Interviewer: The target is a MORN repeat protein from Akkermansia: MNENKIIITEDGKKINLSNLEHEFGSYELDGKTYYATGQMECTCRVFPGSYADKYEDGSYMEEWSAPGYDAEGNKVEIFMLFEQMTGEEIEGENLNWSQAPSRVEVR

The starting nanobody, numbered sequentially along its chain, is: QLQLVESGGGLVQAGGSMRLSCAASGSIFFFGMGWHRQAPGKQRELVAAISQLKTHVDDSVKGRFTISRDNTKNTVYLQMNSLKVEDTAVYYCARPDYEGGEPDYWGQGTQVTVSS

Predicted starting complex, target first:
Amino acid sequence: MNENKIIITEDGKKINLSNLEHEFGSYELDGKTYYATGQMECTCRVFPGSYADKYEDGSYMEEWSAPGYDAEGNKVEIFMLFEQMTGEEIEGENLNWSQAPSRVEVR
Amino acid sequence: QLQLVESGGGLVQAGGSMRLSCAASGSIFFFGMGWHRQAPGKQRELVAAISQLKTHVDDSVKGRFTISRDNTKNTVYLQMNSLKVEDTAVYYCARPDYEGGEPDYWGQGTQVTVSS
């Protein structure tokens, strides 16, 4: 049973967090809940994987993000990093989207 | 601040087994994790590493040590079998920062002593 959680954003917009959760889901990180307002999209940024020199396979971390709000109405960007291997890349529909975000930035 | 706490070390006879645990105070899923060790008078060395998709173990412990993790408990494990006296060291758990690279977070270490 989701209760309506209506909040006022920092710019005065009235939003219903329960509706966002139903449409785009919510994410938990470090004890805080974040509500996406859109789909995760590839940012086209990549990073080295940790210990990548030990795997010798060209692995890298691929960044994805979505806009959202925290429970207090602050705008955030929600990030995920997925490990990919050159020549064996996992398509977005097959990534594990049920994990906690890698980080959240307040905007 | 992320905290890493190692446990499970102690004294063990050569040929024995031991399991180390590294409990993290935050999420570890998107990050590589590593076990390092430092014997007296020697430099710290990587023993094993784990990522989202892969594991690595150093050649000196291949076939004897296995790294694993439980993301629901934010815990990384090092299973050590067929222990040798030369495995005696302080074992450290490590994690890089958000964007990868060299480890920025280290535990305080747990002593493993293998007696003959």

Designer: All structures and binding effects here come from computed predictions, not laboratory measurements.

Interviewer: Take F30Y/P96L. Phe30 in CDR1 rests against target residues Met80 to Phe82 and Gln99 to Ser102, and Pro96 in CDR3 against target Ser50. Does this give the target a stronger partner?

Designer: No, a far weaker one is predicted, with no reliable pose. The added hydroxyl or the loss of proline's rigidity could be responsible.

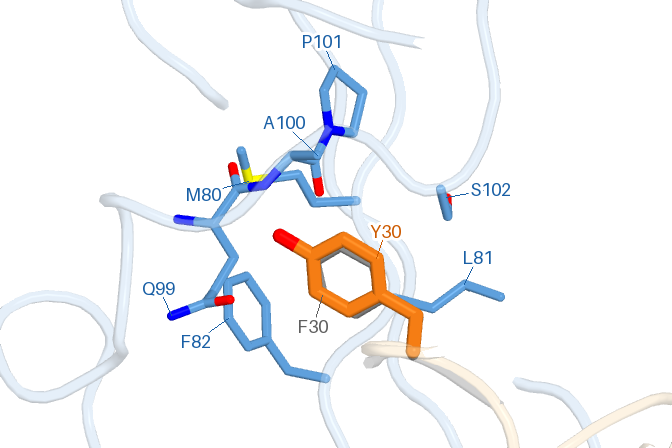
F30Y overlaid on the earlier pose, with the old side chain gray, the new one orange and target residues, including Leu81 and Pro101, blue. Throughout, dashed lines are the polar contacts of just the one model drawn; the description keeps to bonds found in a majority of the models.

Interviewer: In CDR2, Gln52 hydrogen-bonds to the target backbone at Leu81 and Glu83, while Glu99 in CDR3 contacts target Phe47. Does Q52N/E99S reduce affinity?

Designer: Yes, predicted affinity falls. Asn52 keeps only its own backbone bond to target Glu83, and Ser99 just grazes target Pro48. Either shortened side chain may fall short of its partners.

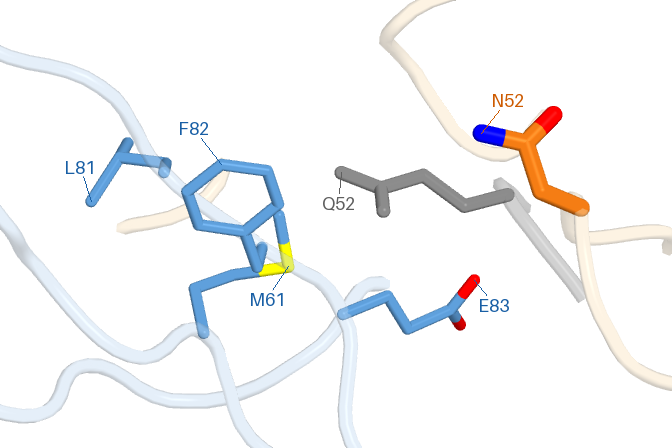
Q52N beside target Leu81, Phe82 and Glu83.

Interviewer: Phe29 in CDR1 leans on target Gln99. Would F29I be preferred over the starting design?

Designer: No, the start is predicted to bind better. A flat ring may fit better than a branched chain, but the variant's placement is uncertain.

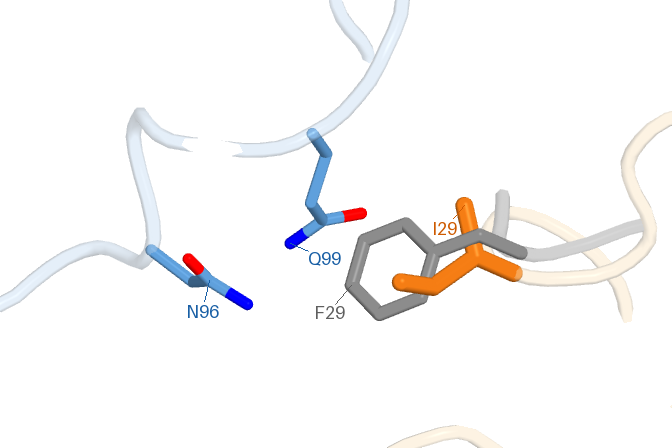
F29I with target Asn96 and Gln99.

Interviewer: Does Q52N alone, shortening the glutamine that reaches the target backbone, strengthen or weaken the complex?

Designer: It weakens the modelled complex and leaves the pose unsettled. Asparagine offers the same amide one carbon closer in, which suggests that reach matters.

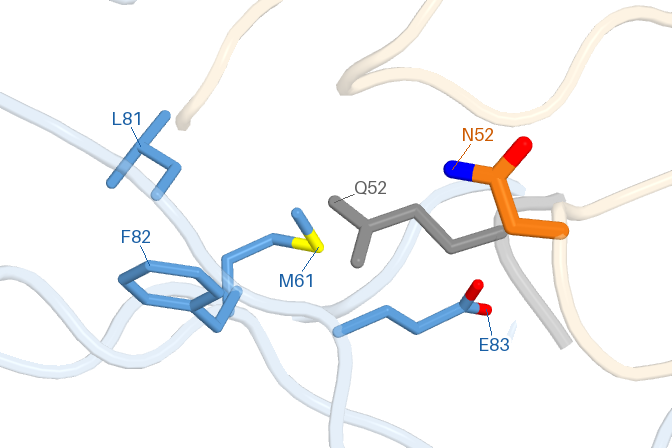
Q52N near target Met61 and Leu81 to Glu83.

Interviewer: Gly100 in CDR3 only brushes target Pro48 and Ser50. Is G100T a stronger or weaker binder?

Designer: Stronger in the prediction, so it becomes the best design so far. Thr100 hardly meets target Pro48, but binder Leu53 gains contact with target Met85, and binder Pro96 with target Tyr51. Threonine may help indirectly by restricting a flexible loop.

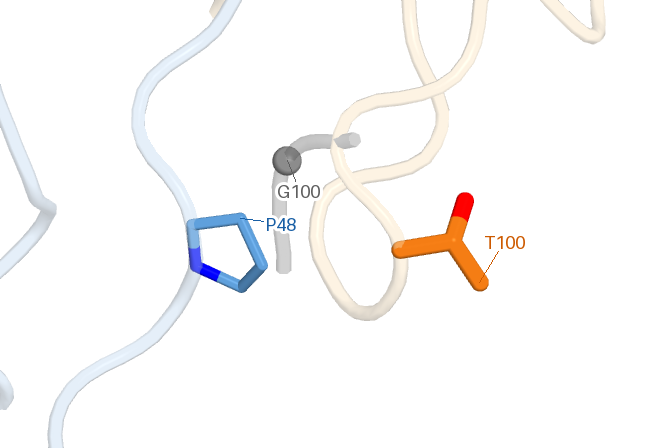
G100T by target Pro48, with the old binder overlaid on the new pose.

Interviewer: Q52K/K54L replaces the backbone-binding glutamine and CDR2's Lys54, which lies against target Tyr55 and Met85. Does it weaken or strengthen the association?

Designer: It greatly weakens the predicted association, and no dependable pose emerges. Lysine cannot both donate and accept hydrogen bonds as an amide does, and leucine removes a positive charge near target acids. Either could hurt.

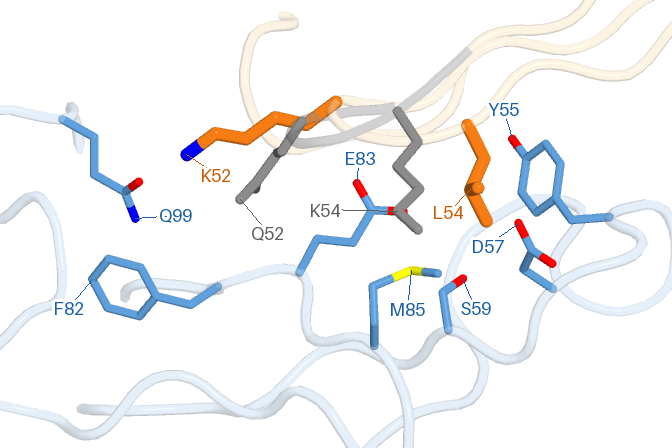
Q52K/K54L among target Tyr55, Asp57, Glu83 and Met85.

Interviewer: Also in CDR2, Ile50 skims target Tyr55, while Leu53 contacts target Glu83, Met85 and Ile90 and bonds to that glutamate through its backbone. Does I50P/L53K make a stronger partner?

Designer: No, the computed partner is much weaker and cannot be placed with confidence. Proline might distort the backbone, or lysine might suit leucine's partly hydrophobic surroundings poorly.

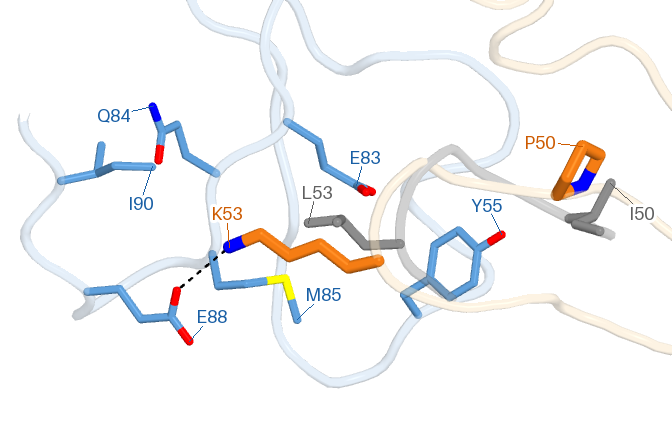
I50P/L53K with target Tyr55, Glu83, Met85 and Ile90.

Interviewer: Does K54Y, replacing the lysine against target Tyr55 and Met85, reduce affinity?

Designer: Yes, it lowers the expected affinity. Tyr54 meets target Asp57, Ser59 and Met85 but leaves Tyr55. Losing that aromatic neighbour, or the positive charge, may be the cost.

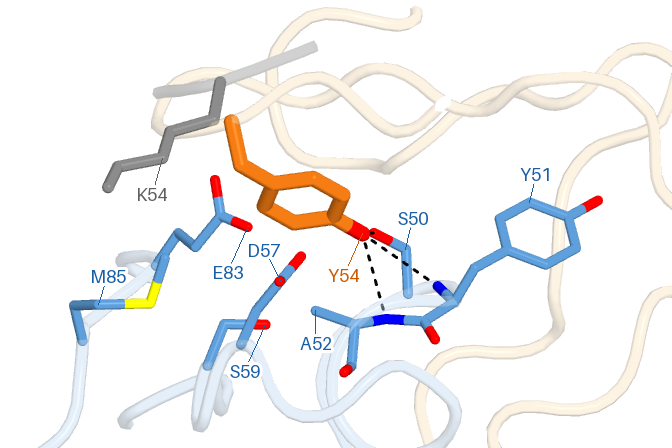
K54Y beside target Asp57, Ser59 and Met85.

Interviewer: Gly32 in CDR1 scarcely reaches target Ser50. Would G32H be preferred for engaging the target?

Designer: No, the best design so far is predicted to bind better. His32 contacts target Gly49, Tyr51, Tyr55 and Met61, and binder Gly101 gains a backbone bond to target Ser50. The added contacts don't explain the decline, though crowding might.

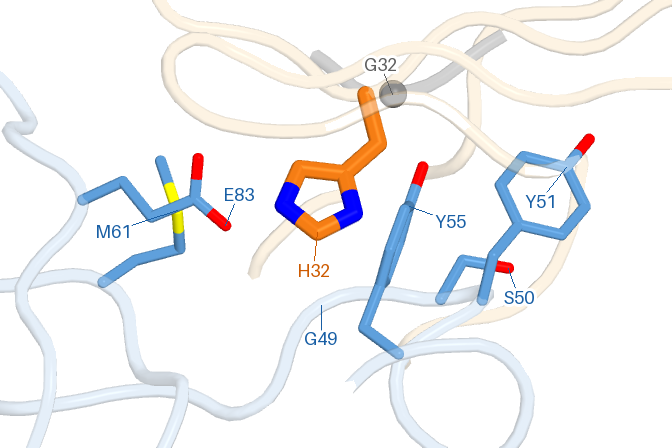
G32H among target Gly49, Tyr51, Tyr55 and Met61.

Interviewer: Binder Thr55, in CDR2, lightly touches target Tyr55. Does T55S strengthen or weaken the complex?

Designer: Neither, by the prediction, so threonine stays. Serine makes the same glancing contact, suggesting that the methyl group contributes little.

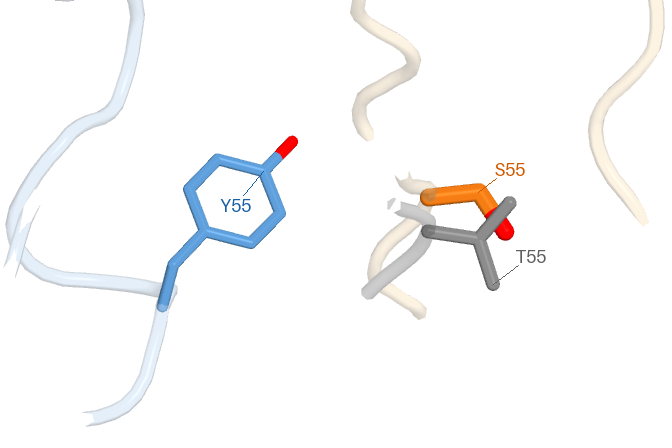
Binder mutation T55S next to target Tyr55.

Interviewer: Gly34 in CDR1 grazes target Tyr51, and binder Glu99 rests on target Phe47. Is G34W/E99W a stronger or weaker binder?

Designer: Far weaker as modelled, with no trustworthy pose. Tryptophan may not fit where glycine sits, but the two mutations' effects cannot be separated.

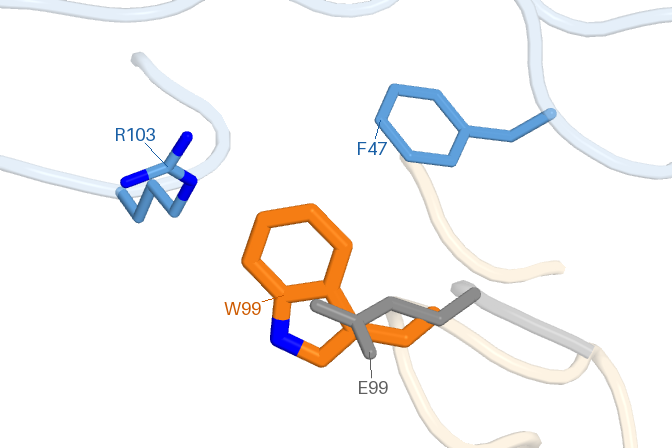
E99W with target Phe47 and Arg103.

Interviewer: Ile28 in CDR1 has no consistent target contact, and His56 in CDR2 lies against target Lys54 and Tyr55. Does I28T/H56T weaken or strengthen the association?

Designer: It strengthens the predicted association, and both mutations join G100T. Thr28 hydrogen-bonds through its backbone to target Asp30, while Thr56 retains contact with target Tyr55. Binder Phe29 moves from target Gln99 to Leu81, Pro101 and Ser102, and binder Phe30 leaves target Gln99 and Ala100. CDR1 may be settling more favorably, though neither mutation can take sole credit.

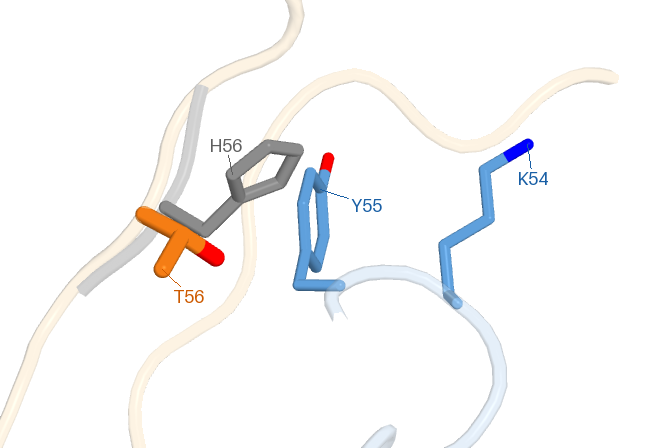
H56T beside target Lys54 and Tyr55.

Interviewer: Binder Gly32 still only brushes target Ser50. Does G32Y give the target a stronger partner?

Designer: No, a far weaker one is predicted. Tyr32 meets target Gly49, Ser50, Met61 and Glu83, and binder Asp58 gains a salt bridge to target Lys54. However, binder Phe31 loses target Gly49 and Ser50, and binder Phe29 loses target Leu81. Taken with G32H, this suggests that a ring here crowds the interface.

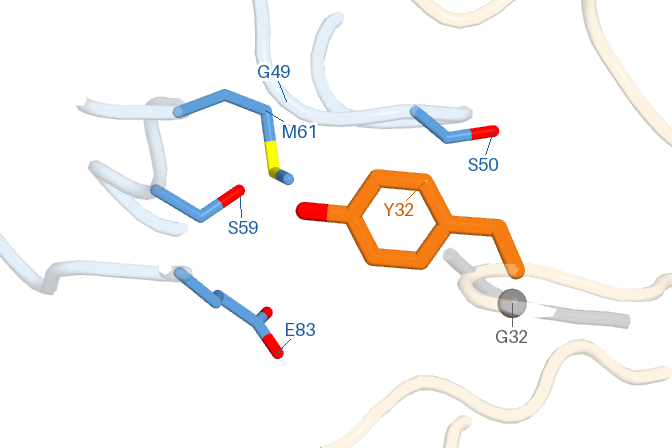
G32Y among target Gly49, Ser50, Met61 and Glu83.

Interviewer: Binder Lys54 now forms salt bridges with target Asp57 and Glu83 and touches Met85. Does K54Y reduce affinity in this setting?

Designer: No, predicted affinity stays about level, and lysine is kept. Tyr54 lies against target Tyr55, Glu83 and Met85, while binder Leu53 loses target Ile90. This time the ring reaches target Tyr55, which may offset the lost charge.

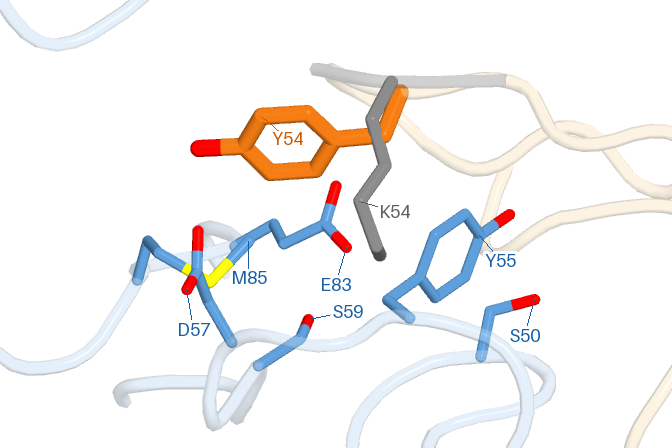
K54Y with target Tyr55, Asp57, Glu83 and Met85.

Interviewer: Ala49 in CDR2 sits against target Tyr51. Would A49W be preferred over the best design so far?

Designer: No, neither is expected to bind better, so alanine remains. Trp49 contacts target Tyr51 and Tyr55, but binder Thr56 loses the latter, so the gain and loss may cancel.

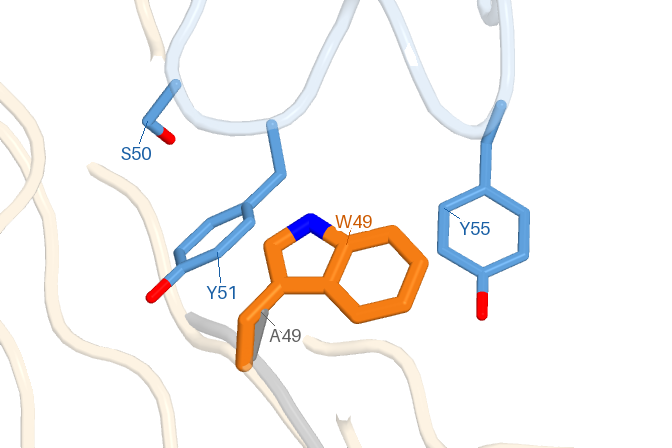
A49W near target Ser50, Tyr51 and Tyr55.

Interviewer: Does K54R, replacing the lysine paired with target Asp57 and Glu83, strengthen or weaken the complex?

Designer: It strengthens the modelled complex and is carried forward. Arg54 keeps the salt bridge to target Glu83, lies along Tyr55 and Met85, and hydrogen-bonds to target Ser59 and the Asp57 backbone. Its flat, charged end probably combines packing with polar bonding, outweighing the contacts that binder Gly101 and Pro103 lose with target Tyr51.

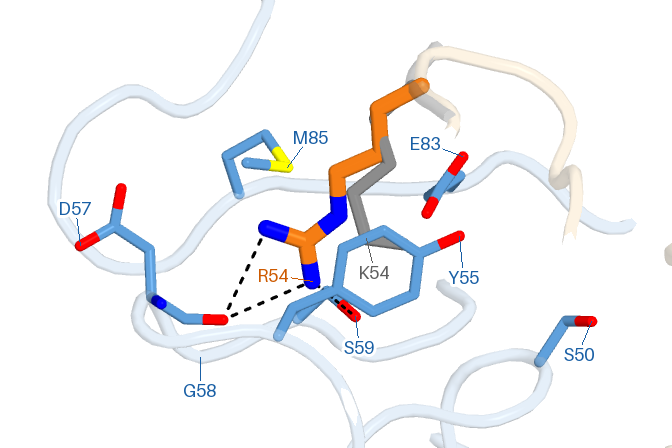
K54R among target Tyr55, Asp57, Ser59, Glu83 and Met85.

Interviewer: Binder Phe29 rests on target Leu81, Pro101 and Ser102, and binder Gln52 now bonds to target Gln99 as well as Leu81 and Glu83. Is F29A/Q52R stronger or weaker?

Designer: Much weaker, according to the prediction. Ala29 hardly reaches its patch, and binder Thr28 loses its bonds to target Asp30. Arg52 still bonds to target Glu83 and Gln99 but no longer to the target backbone. Both mutations plausibly contribute.

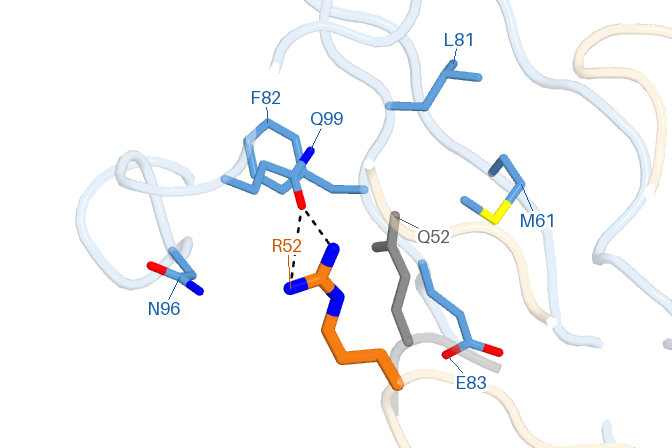
Q52R beside target Leu81, Glu83 and Gln99.

Interviewer: Q52L/Y98F changes that same glutamine and CDR3's Tyr98, which contacts target Phe47 and Leu81. Does it weaken or strengthen the association?

Designer: It sharply weakens the computed association. Leu52 keeps only its backbone bond to target Glu83, and Phe98 retains target Leu81 but loses Phe47. Leucine's side chain cannot hydrogen-bond, which may explain the loss, although the missing tyrosine hydroxyl could also matter.

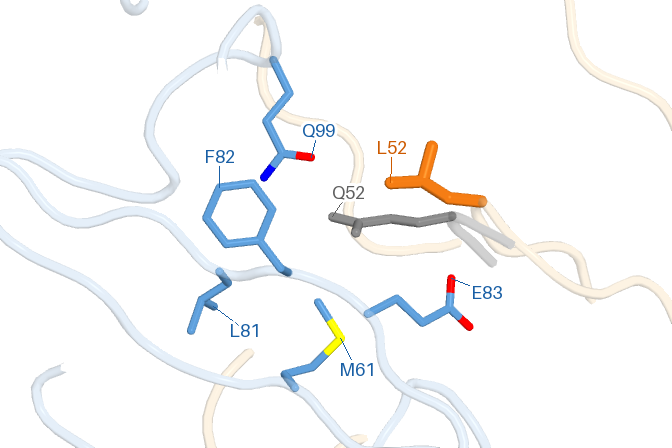
Q52L near target Leu81, Phe82, Glu83 and Gln99.

Interviewer: Which design comes out best overall?

Designer: The one carrying I28T/K54R/H56T/G100T, which has a confidently modelled interface and is predicted to bind far better than the start: QLQLVESGGGLVQAGGSMRLSCAASGSTFFFGMGWHRQAPGKQRELVAAISQLRTTVDDSVKGRFTISRDNTKNTVYLQMNSLKVEDTAVYYCARPDYETGEPDYWGQGTQVTVSS

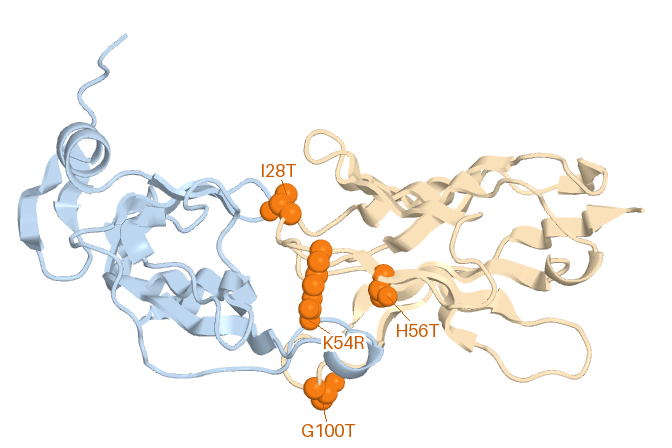
The final complex, with the target pale blue, the binder pale orange and side chains that differ from the start as orange spheres.

Interviewer: What does this target want from a binder?

Designer: The predictions favor a CDR2 that hydrogen-bonds to the target strand around Glu83. That means glutamine at binder position 52, with enough reach to meet the target backbone, and arginine at 54, offering both charge and a flat surface. Binder Ser51 and the Leu53 backbone also hold that glutamate.

Around this polar centre, binder aromatics Phe29, Phe31 and Tyr98 cover target Leu81, Met61 and Phe47, while binder His36, Leu46, Ala49 and Pro96 surround target Tyr51. Threonine is favored at binder position 100 and, as a pair, at 28 and 56.

The predictions argue against putting rings in place of binder Gly32, shortening Gln52 or removing the Phe29 ring. Extra contacts alone are a poor guide, since a larger side chain can gain them at its neighbours' expense.